# Shaping a minibinder for a folate-pathway kinase

The target is 2-amino-4-hydroxy-6-hydroxymethyldihydropteridine pyrophosphokinase from a Rikenellaceae bacterium, possibly one domain of it: MWTWTIRSKDMPQRMLYLSIGSNLGDKKDNILRAVSLLDEAMGARHIRLSSFMSSRSWGFDGEDFLNVALSYKTDLPAADILKICKEIEQRIGRQDEGIKLDAAGKRIYRNRIIDIDIVLLGSEKINTPDLVIPHRDMKERDFVLIPLREIYDGDLNEID

The starting binder has 78 residues: EIRFRPRPSPHGLLPLEAETPEFSVAFYRSLLPEYAYKAVAHDRRGEFLATGFLPKDAEGEPEEMVRSFIRIVRALLA

Predicted complex (target, then binder):
Amino acid sequence: MWTWTIRSKDMPQRMLYLSIGSNLGDKKDNILRAVSLLDEAMGARHIRLSSFMSSRSWGFDGEDFLNVALSYKTDLPAADILKICKEIEQRIGRQDEGIKLDAAGKRIYRNRIIDIDIVLLGSEKINTPDLVIPHRDMKERDFVLIPLREIYDGDLNEID
Amino acid sequence: EIRFRPRPSPHGLLPLEAETPEFSVAFYRSLLPEYAYKAVAHDRRGEFLATGFLPKDAEGEPEEMVRSFIRIVRALLA
């Protein structure tokens, strides 16, 4: 016997903006697989997807990052969106199989080839150890800001 | 009165869609660890009406689950 847990219009939908990056493997394919999986998990096609942006890597394998932004309309709480993002990161990281070792022969625990960050969720402001919305790098990092500016339906300078 | 449609499911989340005169329902597996399935209803203009979740141990036919969700959404609109 099933019992439905129901959320009605009391939690109205608002715009979710995500930033997705990859710096390992087939970066474009990793991102497109993440977008496809997000669409299915969110139950709707994304509203907008930015152009791909390359940016210089920071400090581990020397490869450039590839970044996009994308948007959805959702009623999900921020915590649930975070869980979905983490599950998708793990699924894509599992598909990039193989044990990597450092020069000393120790196992390198770079366990994902994709990062999915929540940038904005309506007008919500969240600051917990696990989640900061608006994302702290939103206005300071070109790899977040430039793709987001392509798809955002407003003035990003008005977001505090 | 309820029309069911399969939709492409490239990731094995198995989307099923239903249409009623009042609203549409999308039904699929949930990625939230607490739940097995999720359903979402939108009215005929595309405005959100409700989301539902079924627990991890839910068993049964997807169409029967969707029919039970439709009854709940109809009750909410009454």

The site spans the target's N-terminal stretch from Trp2 to Lys9, a helical face from Arg33 to Met42, and another from Asp80 to Arg91. All structures and binding outcomes here are computer predictions, not measurements. Each variant is compared with the baseline, the best design so far.

## 1. What happens when H11D and F53Y are combined?

Predicted affinity is about the same, so neither is kept. In a binder loop, His11 hydrogen-bonds to target Ser36 and the Leu37 backbone and touches Glu40. Asp11 instead forms a salt bridge with target Arg33 and a hydrogen bond to Gln95. On binder strand 5, Tyr53 retains the backbone pairing with target Thr5 but loses contact with Arg7. Gains and losses may cancel.

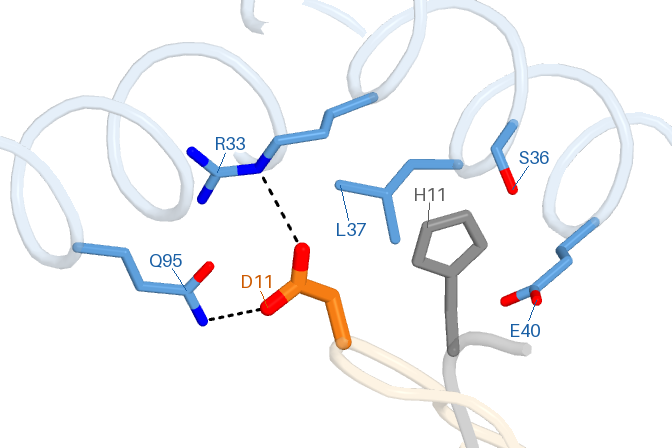
H11D near target Arg33, Ser36, Leu37, Glu40 and Gln95, with the old side chain gray, the new one orange and target residues blue. Only one of the repeated predictions is pictured each time, with dashes for its possible hydrogen bonds; the discussion ignores those that don't recur across predictions.

## 2. How does Y28F affect binding?

It leaves predicted affinity essentially unchanged and is set aside. On binder strand 3, either ring rests against target Gly43, and Phe28 also reaches Glu40. The tyrosine hydroxyl appears dispensable here.

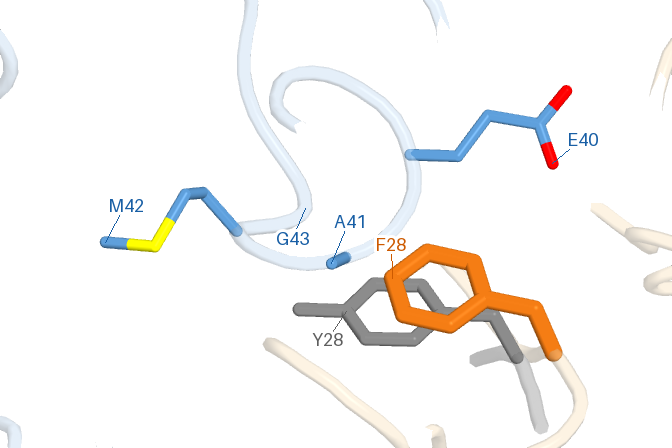
Y28F beside target Glu40, Ala41, Met42 and Gly43.

## 3. What does L76R do?

Predicted affinity holds steady, and the baseline stands. Leu76, in the binder's helix, only grazes target Ile6 and Ser8. The longer arginine lies against Ile6 and hydrogen-bonds to Ser8, but that bond may merely replace one with water.

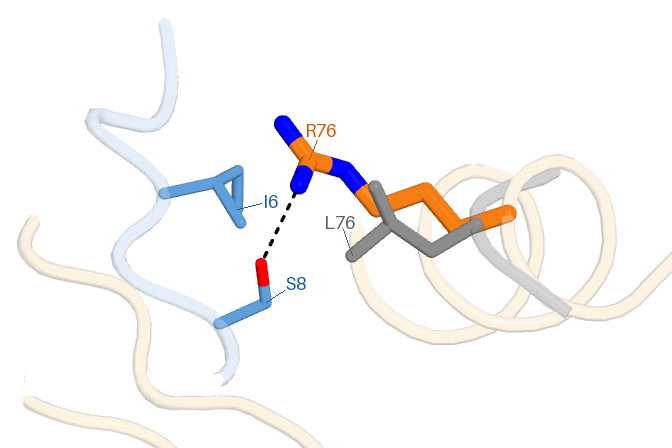
L76R near target Ile6 and Ser8, with the old binder laid onto the new pose.

## 4. What about H11D alone?

Predicted affinity decreases, and the variant has no reliable docking position. Aspartate removes the binder ring that fits against target Ser36, Leu37 and Glu40, and may bring a negative charge too near Glu40. Since the first variant held level, Tyr53 seems to have offset this cost.

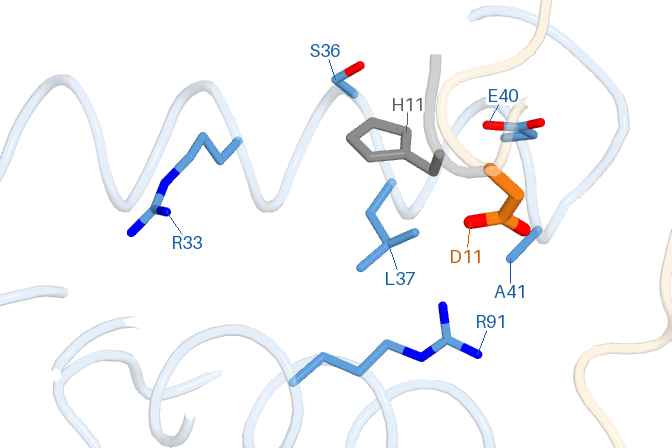
H11D laid onto the earlier design's pose, near target Arg33, Ser36, Leu37 and Glu40.

## 5. How does L32F fare?

The mutation lowers predicted affinity and leaves the binding mode uncertain. Binder Leu32 extends from a loop to rest on target Asp80 and Lys83. A broad, rigid ring may fit less well against this helix.

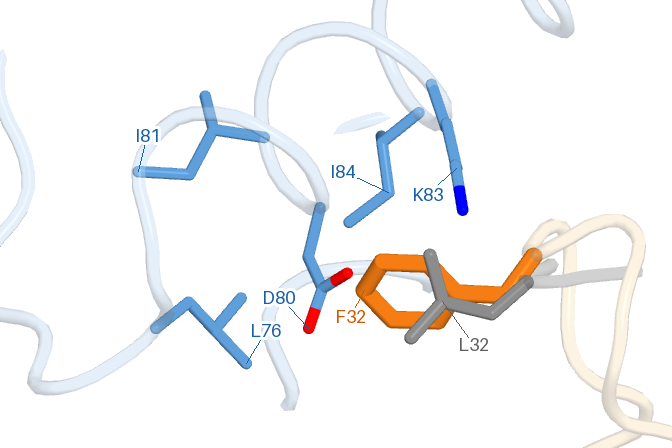
L32F beside target Leu76, Asp80, Lys83 and Ile84.

## 6. What follows from P8T with F53Y?

Predicted affinity increases, and both mutations enter the baseline. Binder loop position 8 makes no steady target contact with either residue. Tyr53 stays paired with target Thr5 while its ring moves from Arg7 to target Leu76, a hydrophobic partner. Elsewhere, binder Lys38 gains a hydrogen bond to the target Met42 backbone, while some packing is lost. Neither mutation is tested alone, so the credit belongs to the pair.

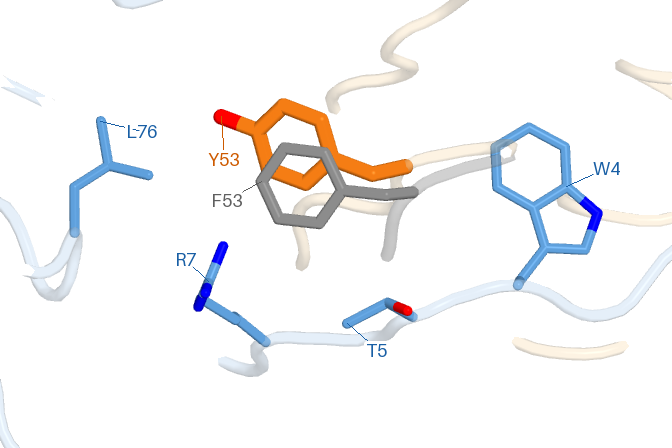
F53Y among target Trp4, Thr5, Arg7 and Leu76.

## 7. What do L13A and A50Y do together?

Predicted affinity decreases sharply, and no dependable complex emerges. Alanine shortens binder loop residue Leu13, which lay against target Glu40. On strand 5, tyrosine replaces a small alanine that only brushes target Arg7 and Ser8. Lost packing, crowding between the strands, or both could be responsible.

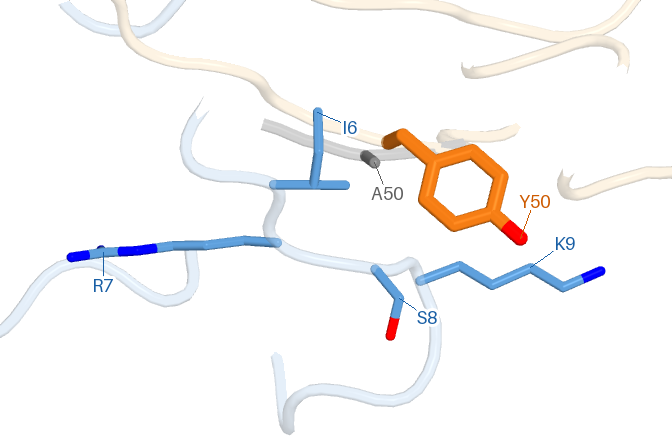
A50Y alongside target Ile6, Arg7, Ser8 and Lys9.

## 8. What is the effect of L49F?

There is a large decrease in predicted affinity, with no trustworthy pose. Leu49, on binder strand 5, pairs its backbone with target Lys9 and also packs against it. Phenylalanine could make the same backbone bond, so its shape is the likelier problem.

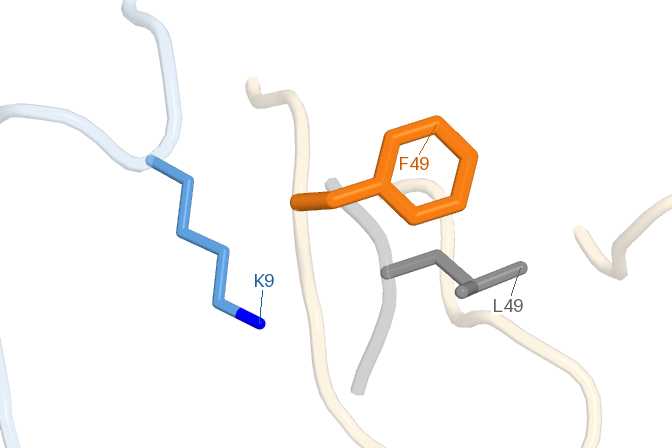
L49F next to target Lys9.

## 9. How does the binder respond to F27N?

Predicted affinity decreases. On binder strand 3, both residues make only glancing contact with target Trp4, so the contacts do not explain the loss. The aromatic ring may help support the binder's own fold.

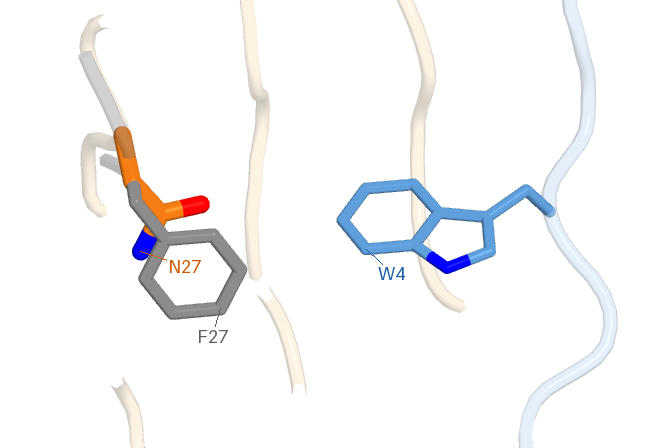
F27N near target Trp4.

## 10. Where do H11Y and Y53L lead?

Together they decrease predicted affinity, and the binder's placement becomes doubtful. Tyr11 may be too large for histidine's niche beside target Ser36 and Leu37, while Leu53 lacks the ring that met target Leu76. Their effects cannot be separated.

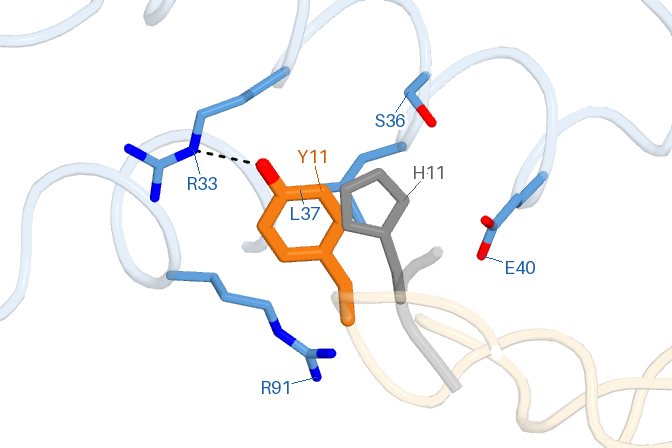
H11Y near target Arg33, Ser36, Leu37, Glu40 and Arg91.

## 11. What comes of G52I?

Predicted affinity decreases steeply, without a convincing bound structure. Binder Gly52 lightly touches target Trp4, Thr5 and Ile6, and lies between strand 5 residues that pair with the target's backbone. A branched side chain probably wedges the strands apart.

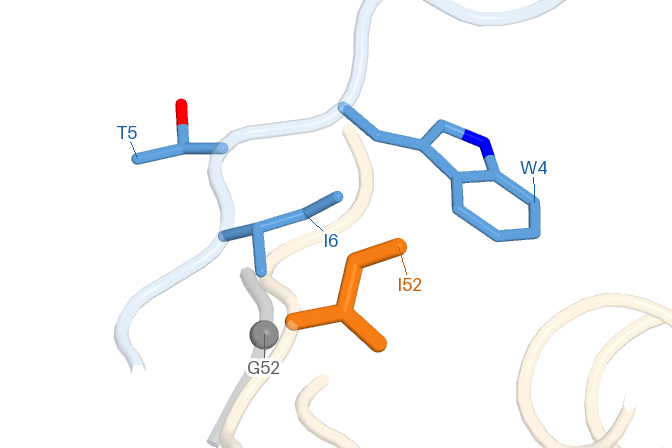
G52I facing target Trp4, Thr5 and Ile6.

## 12. How does S9K turn out?

A decrease in predicted affinity follows, and the docking is unreliable. Binder loop residue Ser9 hydrogen-bonds to target Glu40. Lysine offers a complementary charge, but may be too long and flexible to replace that close bond.

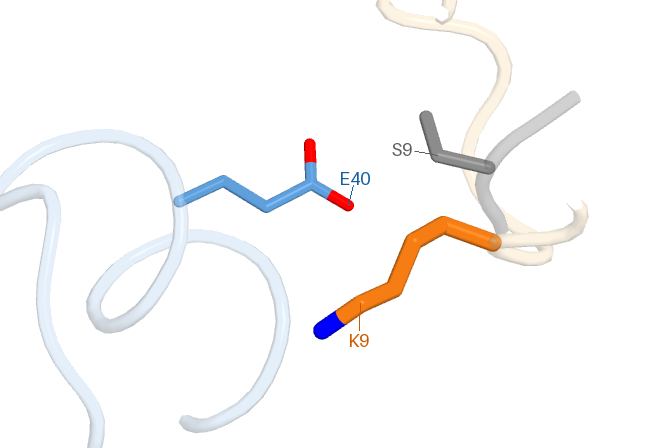
S9K beside target Glu40.

## 13. What does K38M change?

Predicted affinity increases, so Met38 joins the baseline. Lys38, on binder strand 4, hydrogen-bonds to the backbone of target Ala41 and Met42. Methionine gives up those bonds and only skims the stretch from Glu40 to Gly43. One possible explanation is that lysine's bonds did not repay the cost of shielding its charge from water.

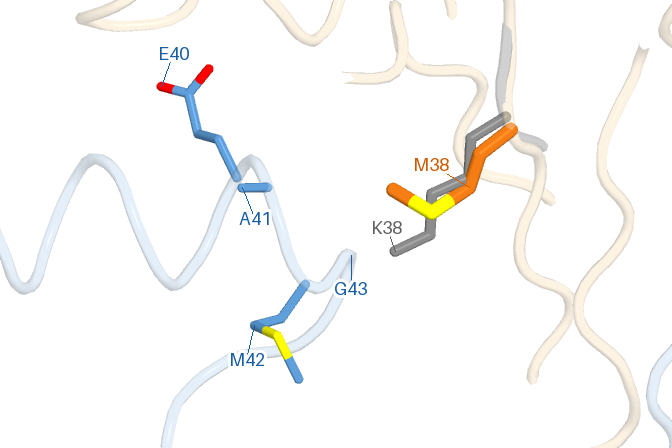
K38M near target Glu40, Ala41, Met42 and Gly43.

## 14. What is the result of G12R?

This mutation decreases predicted affinity. Binder Gly12 lies just within reach of target Glu40, but arginine finds no steady partner, although neighboring His11 gains contact with target Arg33. The loop may depend on backbone angles that glycine adopts most easily.

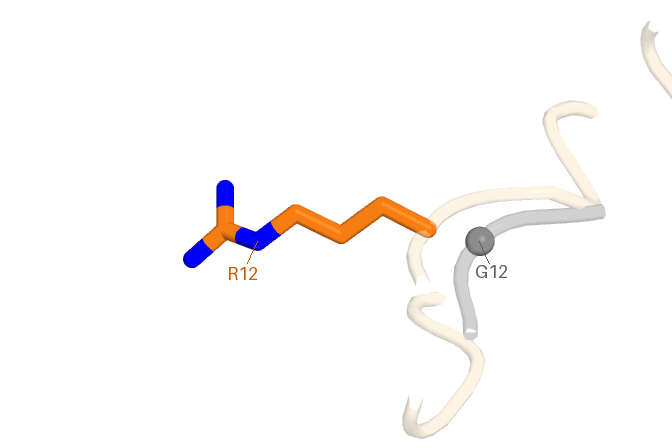
G12R, with no target residue close enough to draw.

## 15. What happens with L77E?

Predicted affinity decreases greatly, and the complex cannot be placed with confidence. Leu77, near the end of the binder's helix, has no steady target contact, so the interface offers no direct explanation. A charge here may disrupt hydrophobic packing within the binder.

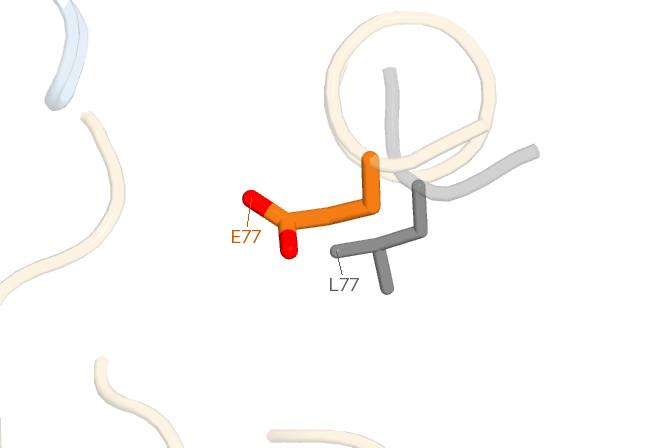
L77E, with no target residue near enough to show.

## 16. How does G12R behave alongside S30T?

The pair brings a large decrease in predicted affinity. Arg12 again loses glycine's light touch on target Glu40, and binder loop position 30 has no steady target contact as serine or threonine. The loss exceeds that of G12R alone, suggesting that threonine adds a cost here, perhaps through loop strain.

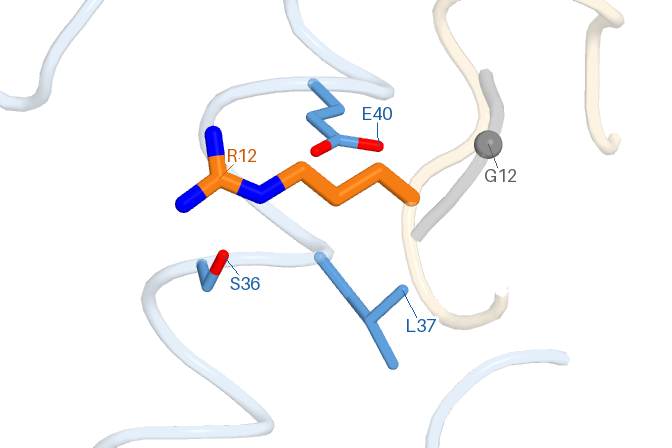
G12R near target Ser36, Leu37 and Glu40.

## 17. What difference does P15L make?

Predicted affinity increases substantially, and the mutation is kept. Position 15, on binder strand 2, has no steady target contact before or after. However, adjacent Leu14 gains a backbone hydrogen bond to target Glu40. Removing proline's ring plausibly frees the chain to adopt that geometry.

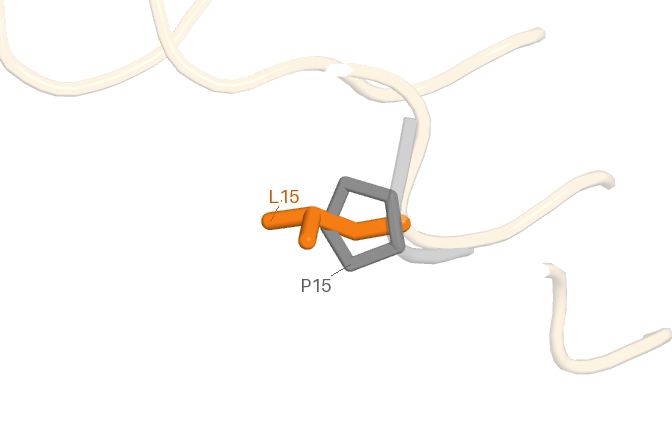
P15L, with no target residue within drawing range.

## The resulting design

The best design carries P8T, P15L, K38M and F53Y: EIRFRPRTSPHGLLLLEAETPEFSVAFYRSLLPEYAYMAVAHDRRGEFLATGYLPKDAEGEPEEMVRSFIRIVRALLA

Its modelled interface is confident, and its predicted affinity is far higher than that of the starting binder.

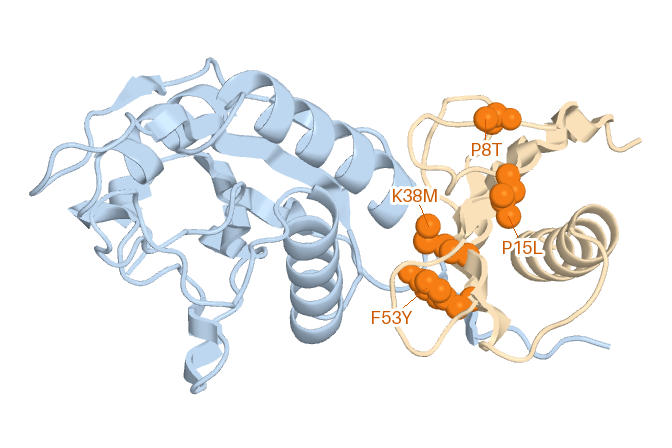
The whole final complex, with the target pale blue, the binder pale orange and side chains that differ from the start as orange spheres.

## What this target wants from a binder

The predictions favor a strand that pairs with the target's N-terminal stretch: binder Leu49, Thr51 and Tyr53 bond through their backbones to target Lys9, Arg7 and Thr5. Leucine at binder position 49, glycine at 52 and a ring at 53 appear to suit this pairing. Binder Leu54, Met65, Phe69 and Ile72, never varied, provide hydrophobic cover for target Trp2, Trp4 and Ile6.

Around target Glu40, the models favor a binder loop with a short hydrogen-bond donor at 9, histidine at 11, glycine at 12, and available backbone groups at 13 and 14, helped by leucine in place of proline at 15. Nearby, binder position 38 does better with methionine than lysine, and 28 accepts tyrosine or phenylalanine. On the other target helix, binder Leu31 and Leu32 supply aliphatic packing, and Glu34 forms a salt bridge with Lys83.

The predictions disfavor extra bulk at binder positions 32, 49 and 52, long positive side chains at 9 and 12, and polar replacements for Phe27 or Leu77, even though these last two have little or no contact with the target.